# Fitting a nanobody to a cadherin domain-containing protein

A tryptophan on a helix is the landmark of this binding site, with a run of acidic and hydrophobic strand residues nearby. The target is a cadherin domain-containing protein from the fish group Clupeocephala, possibly only part of the full protein, and the binder is a 115-residue nanobody.

Target sequence: SILICNLSHGLFQTTSPSFMECLSENTPVDTVVFTSQATDADSGPNSYVEYSLRGPYGNKFSIGTVDGDVRLVGELDREELSNYTLTVVATDKGEPPLSSTMDVTMMVLDVNDNTPSFSQNIYDIEIEENTLTGTDVIQVFASDADEGTNGQIRFSISGGNTNADFRIDSVTGVISVAKQLDREARSSYSLVVQAADRGSSPRVDRTTVNIVFSGENWGDVARKDVRRFHINLLHRV

Starting nanobody: EVQLVESGGGLVQTGDSLRLSCAASGSNLGYNPFAWFRQAPGKQRELVARVAGLSDTEYADFAKVRFTISRDTAKQTVYLQMSSLRPEDTAVYYCAVKYRGDVYWGQGTQVTVSS

Modelled complex:
């Protein structure tokens, strides 16, 4: 089921059996996340109650005995625990003391605080001038430690792609030749490739993919004379 | 420095198969153009097969049916699977890679096919 969260600070009546609240995992320590107030219609606002929390979460939450303020006292980590059920107990000063309880479920929300990161800062490759349209040239890789849409990565070419000669698969990161290449028109490319998460405020990383055309065909390479290289070296020096 | 190391050569009989390997190191070369050449005694070095990108391949006419070039881009290794070997396939087989306008060669691996 889909849970609808209310991120407001307010008073809760303890007569309700349960409530649901949302809390960002980056909420600062010492934040009051909600305030409890027990009221007794018969006694009015002068009733004295003392508040406590039942359960094991004293390392994360505390409650003020008198004011009922529930405070975050330890850092949240959604990977450690994604929700907390806090039982607030209000106890009067009667004889015998009487108590009432209220459960508050705190859902910890993921923050888009990790940036995608490419495996390499720069890629240098060569392709042949007769490379056909549709040929896969290289695959880039990136990762992001966030969960959900914040951790999903989409690739794009954000620069250097003159005439859209290359394309990238937004999911796999495979770059391929999109149009017939013309070495005389352009002898090299310096593609700016972007990895972005799919969060509401996307974070990005960029890498550069340098692509150059090879200067020699393989037939010419086979016939290259070692003495020609030796003669050229001597001539030049 | 770019280095190429061929392996997998040896002495075999007519009809046998061999798989040659070419391991590249010294730079990120997994997607660069690679080729296999061979040179028999007294003959010119000749292209056997080439690969570009992930899987763009081309073969010499004598190799089209019997030889297969492939690559493992993560290991930066290029292979030549040779089947139905004949005595005329006897040669030193060389691996080559194009990088930054230059061609780098391995030292070669000997393949000898006896009748």
């Amino acid at each position: 089921s889909i849970l609808i969260c209310n991120l407001s600070h307010g008073l809760f009546q303890t007569t309700s059996p349960s409530f649901m609240e949302c809390l960002s995992e980056n909420t600062p320590v010492d934040t009051v996340v909600f305030t409890s107030q027990a009221t007794d219609a018969d006694s009015g606002p002068n009733s004295y109650v003392e508040y406590s929390l039942r359960g094991p979460y004293g390392n994360k939450f505390s409650i003020g005995t008198v004011d009922g303020d529930v405070r975050l006292v330890g850092e949240l980590d959604r990977e450690e625990l994604s929700n907390y059920t806090l039982t607030v107990v209000a106890t009067d000063k009667g004889e015998p003391p009487l108590s009432s309880t209220m459960d508050v479920t705190m859902m910890v929300l993921d923050v888009n605080d990790n940036t995608p990161s490419f495996s390499q800062n720069i890629y240098d490759i060569e392709i042949e001038e007769n490379t056909l349209t549709g040929t896969d040239v290289i695959q880039v890789f990136a990762s992001d430690a966030d969960e959900g849409t914040n951790g999903q990565i989409r690739f794009s070419i954000s620069g250097g792609n003159t005439n859209a000669d290359f394309r990238i698969d937004s999911v796999t990161g495979v770059i391929s030749v999109a149009k017939q290449l013309d070495r005389e028109a352009r002898s090299s490319y310096s593609l700016v490739v972007q990895a972005a998460d799919r969060g509401s405020s996307p974070r990005v990383d960029r890498t550069t993919v340098n692509i150059v055309f090879s200067g020699e065909n393989w037939g010419d390479v086979a016939r290259k004379d070692v003495r020609r290289f030796h003669i050229n070296l001597l001539h030049r020096v | 420095e770019v280095q190429l190391v061929e392996s997998g050569g040896g002495l075999v009989q007519t009809g046998d198969s061999l798989r040659l390997s070419c391991a590249a190191s010294g730079s990120n070369l997994g997607y660069n153009p690679f080729a296999w050449f061979r040179q028999a005694p007294g003959k010119q070095r000749e292209l056997v097969a080439r690969v570009a990108g992930l899987s763009d391949t081309e073969y010499a006419d004598f190799a089209k049916v019997r030889f297969t070039i492939s690559r493992d881009t993560a290991k930066q290794t290029v292979y030549l699977q040779m089947s139905s070997l004949r005595p005329e396939d006897t040669a030193v087989y060389y691996c080559a890679v194009k990088y930054r306008g230059d061609v780098y060669w391995g030292q070669g691996t000997q393949v000898t096919v006896s009748s």

All structures and binding effects here are computed, not measured. Numbering runs sequentially along each chain and follows no antibody scheme.

In the starting model, the binder's Ala35, Phe37, Leu47, Arg50, Ala96 and Lys98 surround that tryptophan, Trp218. The binder's CDR3 loop also meets the target's Asp124, Glu126 and Glu128. Each variant is built on the running best, initially this design, and compared with it.

## 1. Y31K/A35V

This pair of CDR1 substitutions is predicted to weaken binding sharply. The binder's Tyr31 originally rests against target Ile138, and Ala35 against Trp218, but the variant has no reliable pose. A charge beside isoleucine or extra bulk beside tryptophan could be responsible.

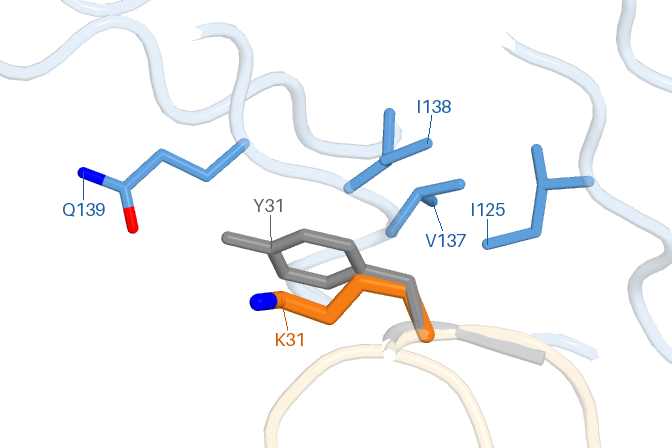
Y31K, with the old side chain in gray, the new one in orange, and target Ile125, Val137, Ile138 and Gln139 in blue. Each close-up shows one of several predicted models, with close polar atoms joined by dashes; only those that persist from model to model count as bonds in the text.

## 2. Y31L/F34Y

Predicted binding is essentially unchanged. The binder's Leu31 keeps the contact with target Ile138 and adds Ile125, while residue 34 still only grazes Trp218. Binder Leu54 gains hydrophobic contacts, but Asn28 loses its hydrogen bond to target Gln120, so the effects may cancel. The starting design remains the running best.

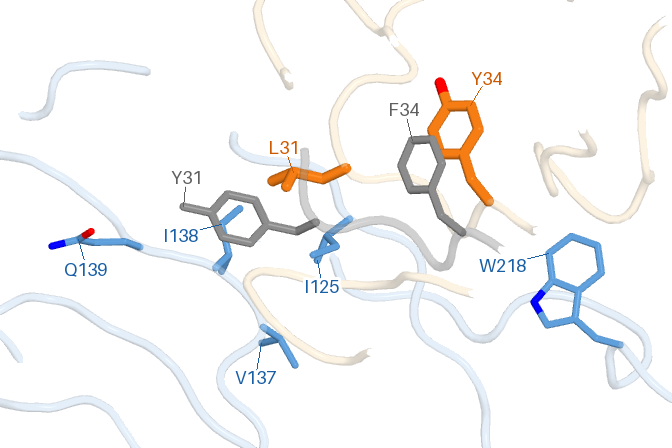
Y31L/F34Y beside target Ile125, Ile138 and Trp218.

## 3. N32A/F34M

Together, these substitutions are predicted to strengthen binding, and both are carried forward. The binder's Asn32 only brushes target residues 124 to 126, and alanine makes no steady contact. Met34, like the phenylalanine it replaces, hardly reaches target Trp218. The contacts do not explain the gain.

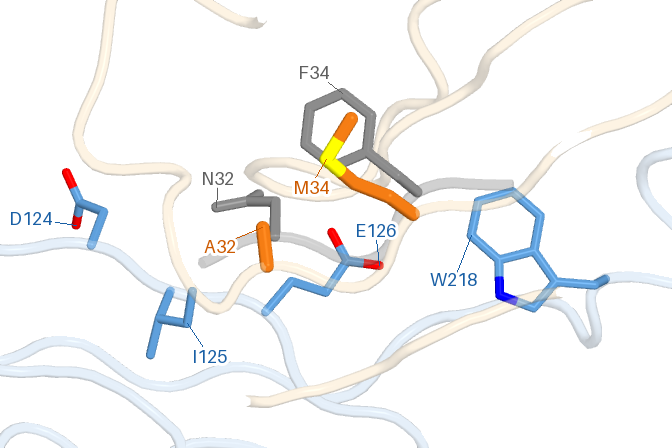
N32A/F34M with target Asp124, Ile125, Glu126 and Trp218.

## 4. M34V/K98L

The prediction is much weaker binding, with no dependable placement of the nanobody. In the running best, CDR3's Lys98 forms a salt bridge with target Glu128, hydrogen-bonds to the Glu216 backbone and lies against Glu126, Ser214 and Trp218. Leucine can make neither polar interaction, a plausible cause, though M34V may contribute.

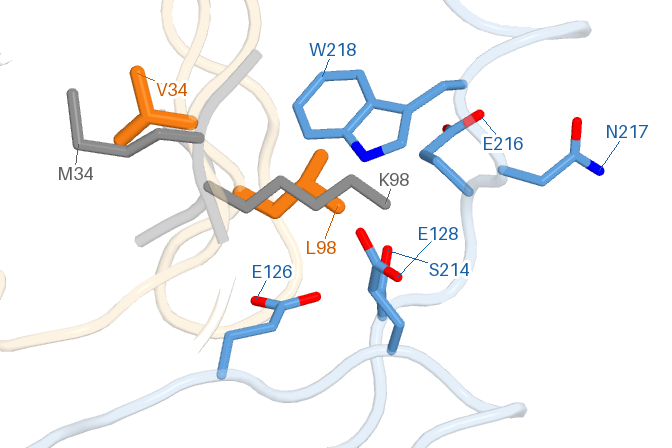
M34V/K98L near target Glu128, Glu216 and Trp218.

## 5. G53F/K98T

This variant is predicted to weaken binding greatly, and its pose is uncertain. Threonine lacks the reach and charge of the binder's Lys98. Phenylalanine, meanwhile, adds a large ring in CDR2, where Gly53 skims target Thr135 and Asp136. Either change could disrupt the fit.

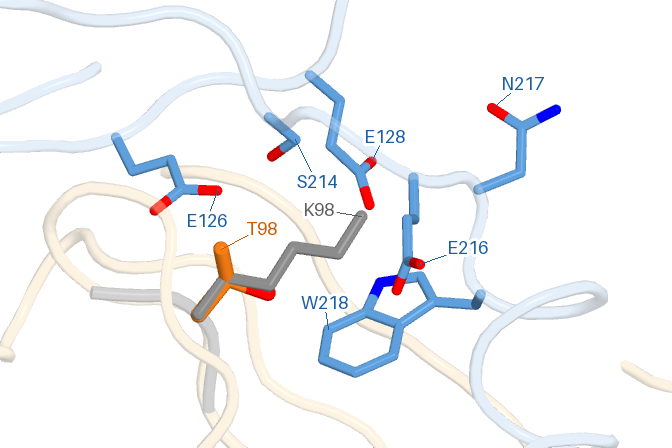
K98T laid onto the earlier design's pose, among target Glu128, Glu216 and Trp218.

## 6. Y31I/D102K

Binding is expected to weaken severely, and no clear pose emerges. In the running best, Tyr31 spans target residues Asp136 to Gln139, a stretch that compact isoleucine may cover poorly. The binder's Asp102 has no steady target contact, but its charge reversal could still matter.

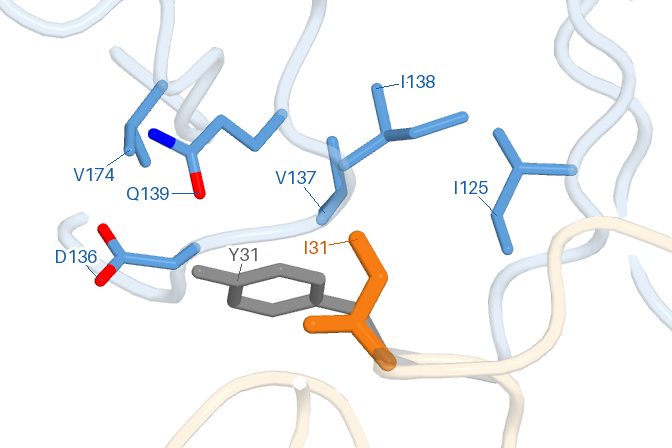
Y31I overlaid on the earlier design's pose, beside target Asp136, Val137, Ile138 and Gln139.

## 7. Y31M/A35T

Modelled binding weakens by a wide margin, leaving no trustworthy pose. Methionine replaces the flat ring of the binder's Tyr31 with a flexible chain, while threonine puts a branched side chain where Ala35 meets target Trp218. Crowding there would also fit variant 1, although both variants alter position 31 too.

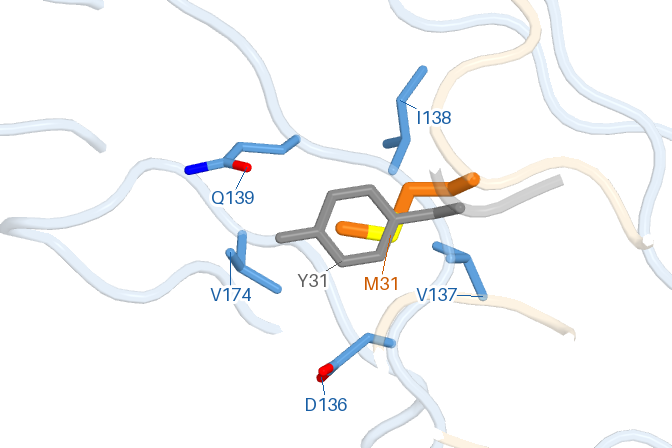
Y31M with target Asp136, Val137, Ile138 and Gln139.

## 8. G53H/V103L

These substitutions are predicted to weaken binding substantially, and the nanobody cannot be placed reliably. Both add bulk to the binder, histidine near target Thr135 and Asp136, and leucine where Val103 touches target Val221. Space may be short, or CDR2 may need glycine's flexibility.

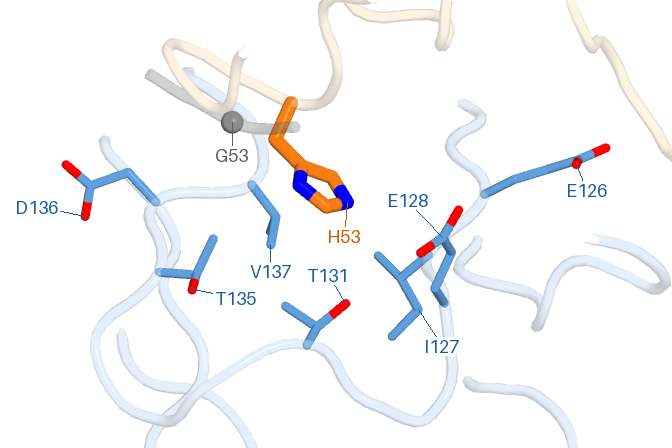
G53H near target Glu128, Thr135 and Asp136.

## 9. D56E/A96M

Computed binding is far weaker, with no settled pose. In the running best, Asp56 contacts target Thr135 and Ala96 sits against Trp218. D56E preserves charge, so a long methionine intruding on the tryptophan's space seems the likelier cause, though neither substitution is tested alone.

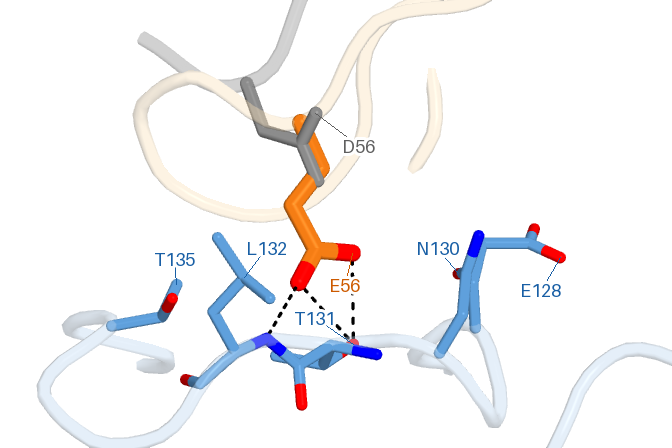
D56E alongside target Asn130, Thr131 and Thr135.

## 10. Y31V/A32P

This pair is predicted to weaken binding. The binder's Val31 keeps target Ile138 but loses the tyrosine's contacts with Asp136, Val137 and Gln139. Pro32 makes no lasting contact and may constrain CDR1. The pose shifts, and a backbone hydrogen bond gained between binder Leu54 and target Asp136 apparently does not compensate.

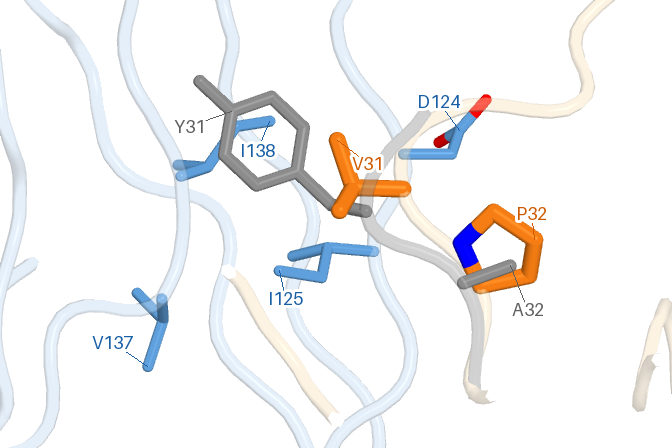
Y31V/A32P, with the old binder laid onto the new pose, beside target Asp124, Ile125, Val137 and Ile138.

## 11. P33G/K98L

A large weakening is predicted, without a credible pose. Glycine removes the ring that the binder's Pro33 sets against target Glu126 and Glu128, and leucine again removes the charged tip of Lys98. Three similar outcomes with different partner substitutions suggest that the lysine matters.

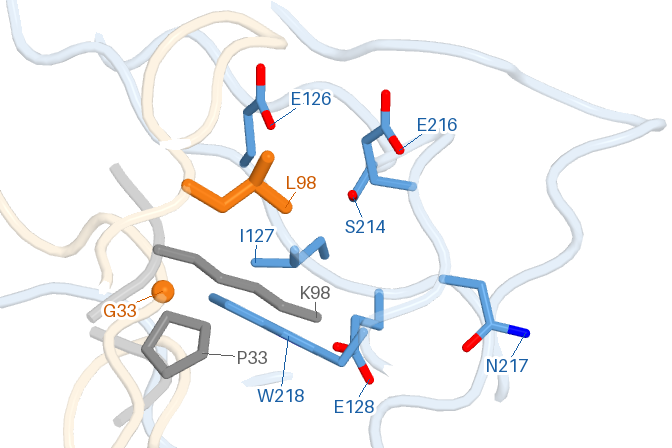
P33G/K98L with target Glu126, Glu128, Glu216 and Trp218.

## 12. Y31T/Y99R

Here, too, binding is expected to weaken. The binder's Thr31 only skims the patch that tyrosine covers, and Arg99 loses Tyr99's backbone hydrogen bond to target Glu126. Binder Gly101 also loses its bond to Glu126, and Arg100 its salt bridge to target Asp124, suggesting that CDR3 is unsettled.

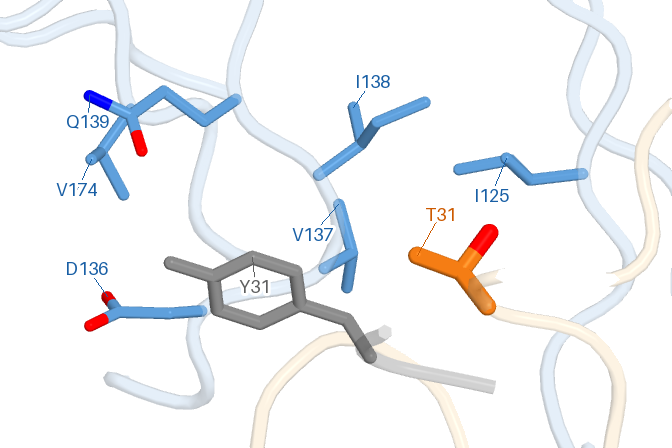
Y31T next to target Ile125, Val137 and Ile138.

## 13. P33S/L54G

This variant is predicted to strengthen binding greatly and becomes the running best. Where proline offers only packing, the binder's Ser33 hydrogen-bonds to target Glu128 and Trp218. Residue 54 stays at the fringe of target Asp136.

Elsewhere, binder Asn28 gains contacts with target Tyr123 and the Gln139 backbone, and Arg50 settles against Glu128, while Lys98 loses its salt bridge there. The new hydrogen bonds, a more flexible CDR2 or both could explain the gain.

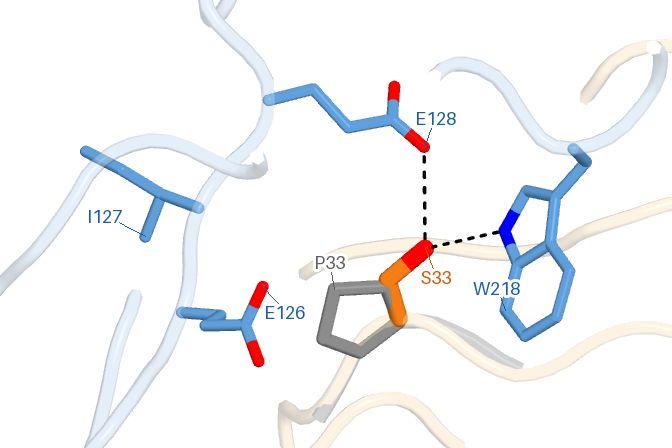
P33S among target Glu126, Ile127, Glu128 and Trp218.

## 14. S33L/G101E

Predicted binding strengthens again, so both substitutions join the running best. The binder's Leu33 trades serine's hydrogen bonds for packing along target Glu126, Ile127 and Glu128, suggesting that those bonds are dispensable. Glu101 keeps glycine's backbone hydrogen bond to Glu126. Binder Lys98 gains a hydrogen bond to target Ser214, while Val103 loses touch with Trp218. Neither substitution can be credited alone.

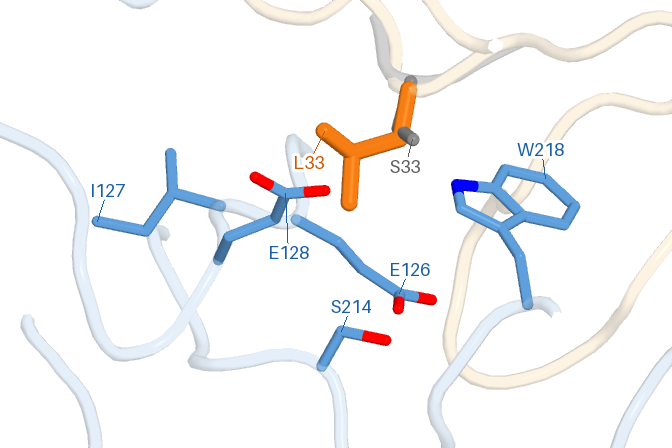
S33L beside target Glu126, Ile127, Glu128 and Trp218.

## 15. A35L/E101Q

The pair is predicted to weaken binding sharply. The binder's Gln101 retains the backbone bond to target Glu126, and Leu35 still touches Trp218. However, binder Phe37 and Leu47 both lose that tryptophan, and Leu33 loses target Ile127. The larger residue at 35 may hold Trp218 away from the framework, a cost that new salt bridges from binder Lys98 to target Glu126 and Glu216 do not appear to repay.

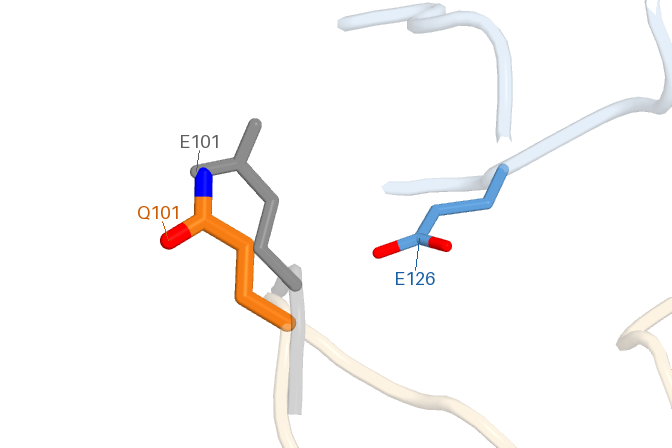
E101Q with target Glu126.

## 16. R50K/V103F

Much weaker binding is the computed result. The binder's Lys50 keeps the salt bridge to target Glu128 and the contact with Trp218, but loses arginine's packing against Glu128. Phe103 extends beyond target Val221 to Glu216 and Trp218, while binder Ala96 and Lys98 lose their contacts with Trp218 and the Glu216 backbone, respectively. The ring may displace its neighbors. Binder Glu58 also approaches the like-charged Glu128.

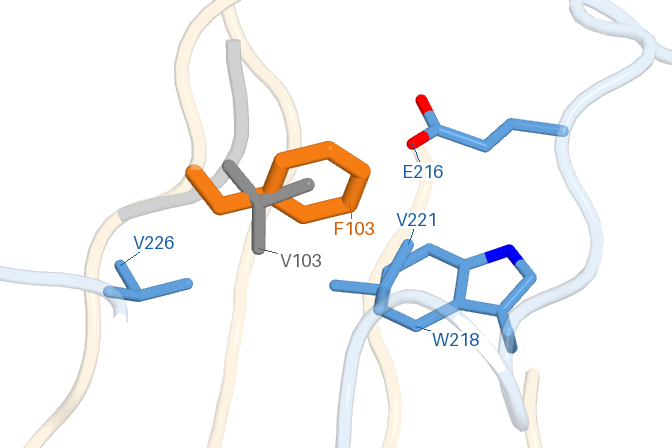
V103F near target Glu216, Trp218, Val221 and Val226.

## 17. R100K/Y104R

These substitutions are predicted to weaken binding. The binder's Lys100 loses arginine's packing and salt bridge with target Asp124, suggesting that arginine's reach and broad tip matter alongside its charge. Residue 104 has no steady target contact before or after. Binder Asn28 switches its hydrogen bond from the target's Gln139 backbone to Gln120.

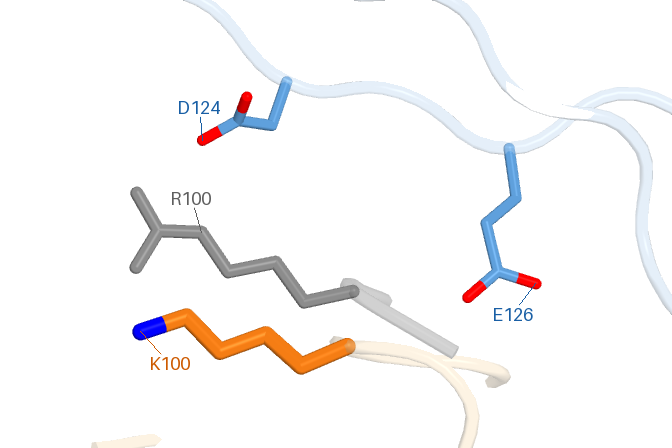
R100K beside target Asp124 and Glu126.

## The overall best

Variant 14 is the best design, with predicted binding far stronger than at the start. It carries N32A/P33L/F34M/L54G/G101E, and its interface is modelled with confidence.

Final sequence: EVQLVESGGGLVQTGDSLRLSCAASGSNLGYALMAWFRQAPGKQRELVARVAGGSDTEYADFAKVRFTISRDTAKQTVYLQMSSLRPEDTAVYYCAVKYREDVYWGQGTQVTVSS

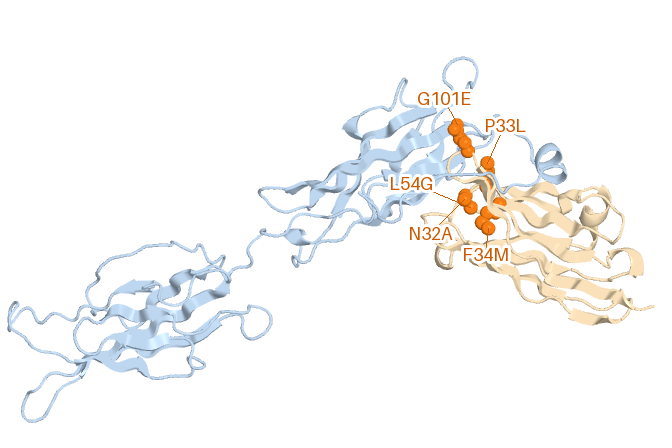
The whole final complex, with the target in pale blue, the binder in pale orange and side chains that differ from the start as orange spheres.

## What this target wants

The predictions favor a roomy pocket for target Trp218, with small alanines at binder positions 35 and 96, lined by Phe37, Leu47, Arg50 and Lys98. Next to it, binder Val103 and Trp105 supply hydrophobic contact with target Val221.

Along the target's acidic stretch, they favor binder Arg100 opposite Asp124, Arg50 opposite Glu128 and a CDR3 backbone bond to Glu126. Binder Lys98 provides a long hydrogen-bond donor for target Ser214 and the Glu216 backbone, and Asp102 pairs with target Arg228. In CDR1, a broad tyrosine at 31 covers target residues 136 to 139, although leucine is tolerated in the starting design. Position 33 accepts either serine's hydrogen bonds or leucine's packing.

Because every substitution comes with a partner, the cautions are inferences. The predictions favor avoiding extra bulk at binder positions 35, 53, 96 and 103, short branched residues at 31, and replacements for Arg50, Lys98 or Arg100, even where lysine would preserve an arginine's charge.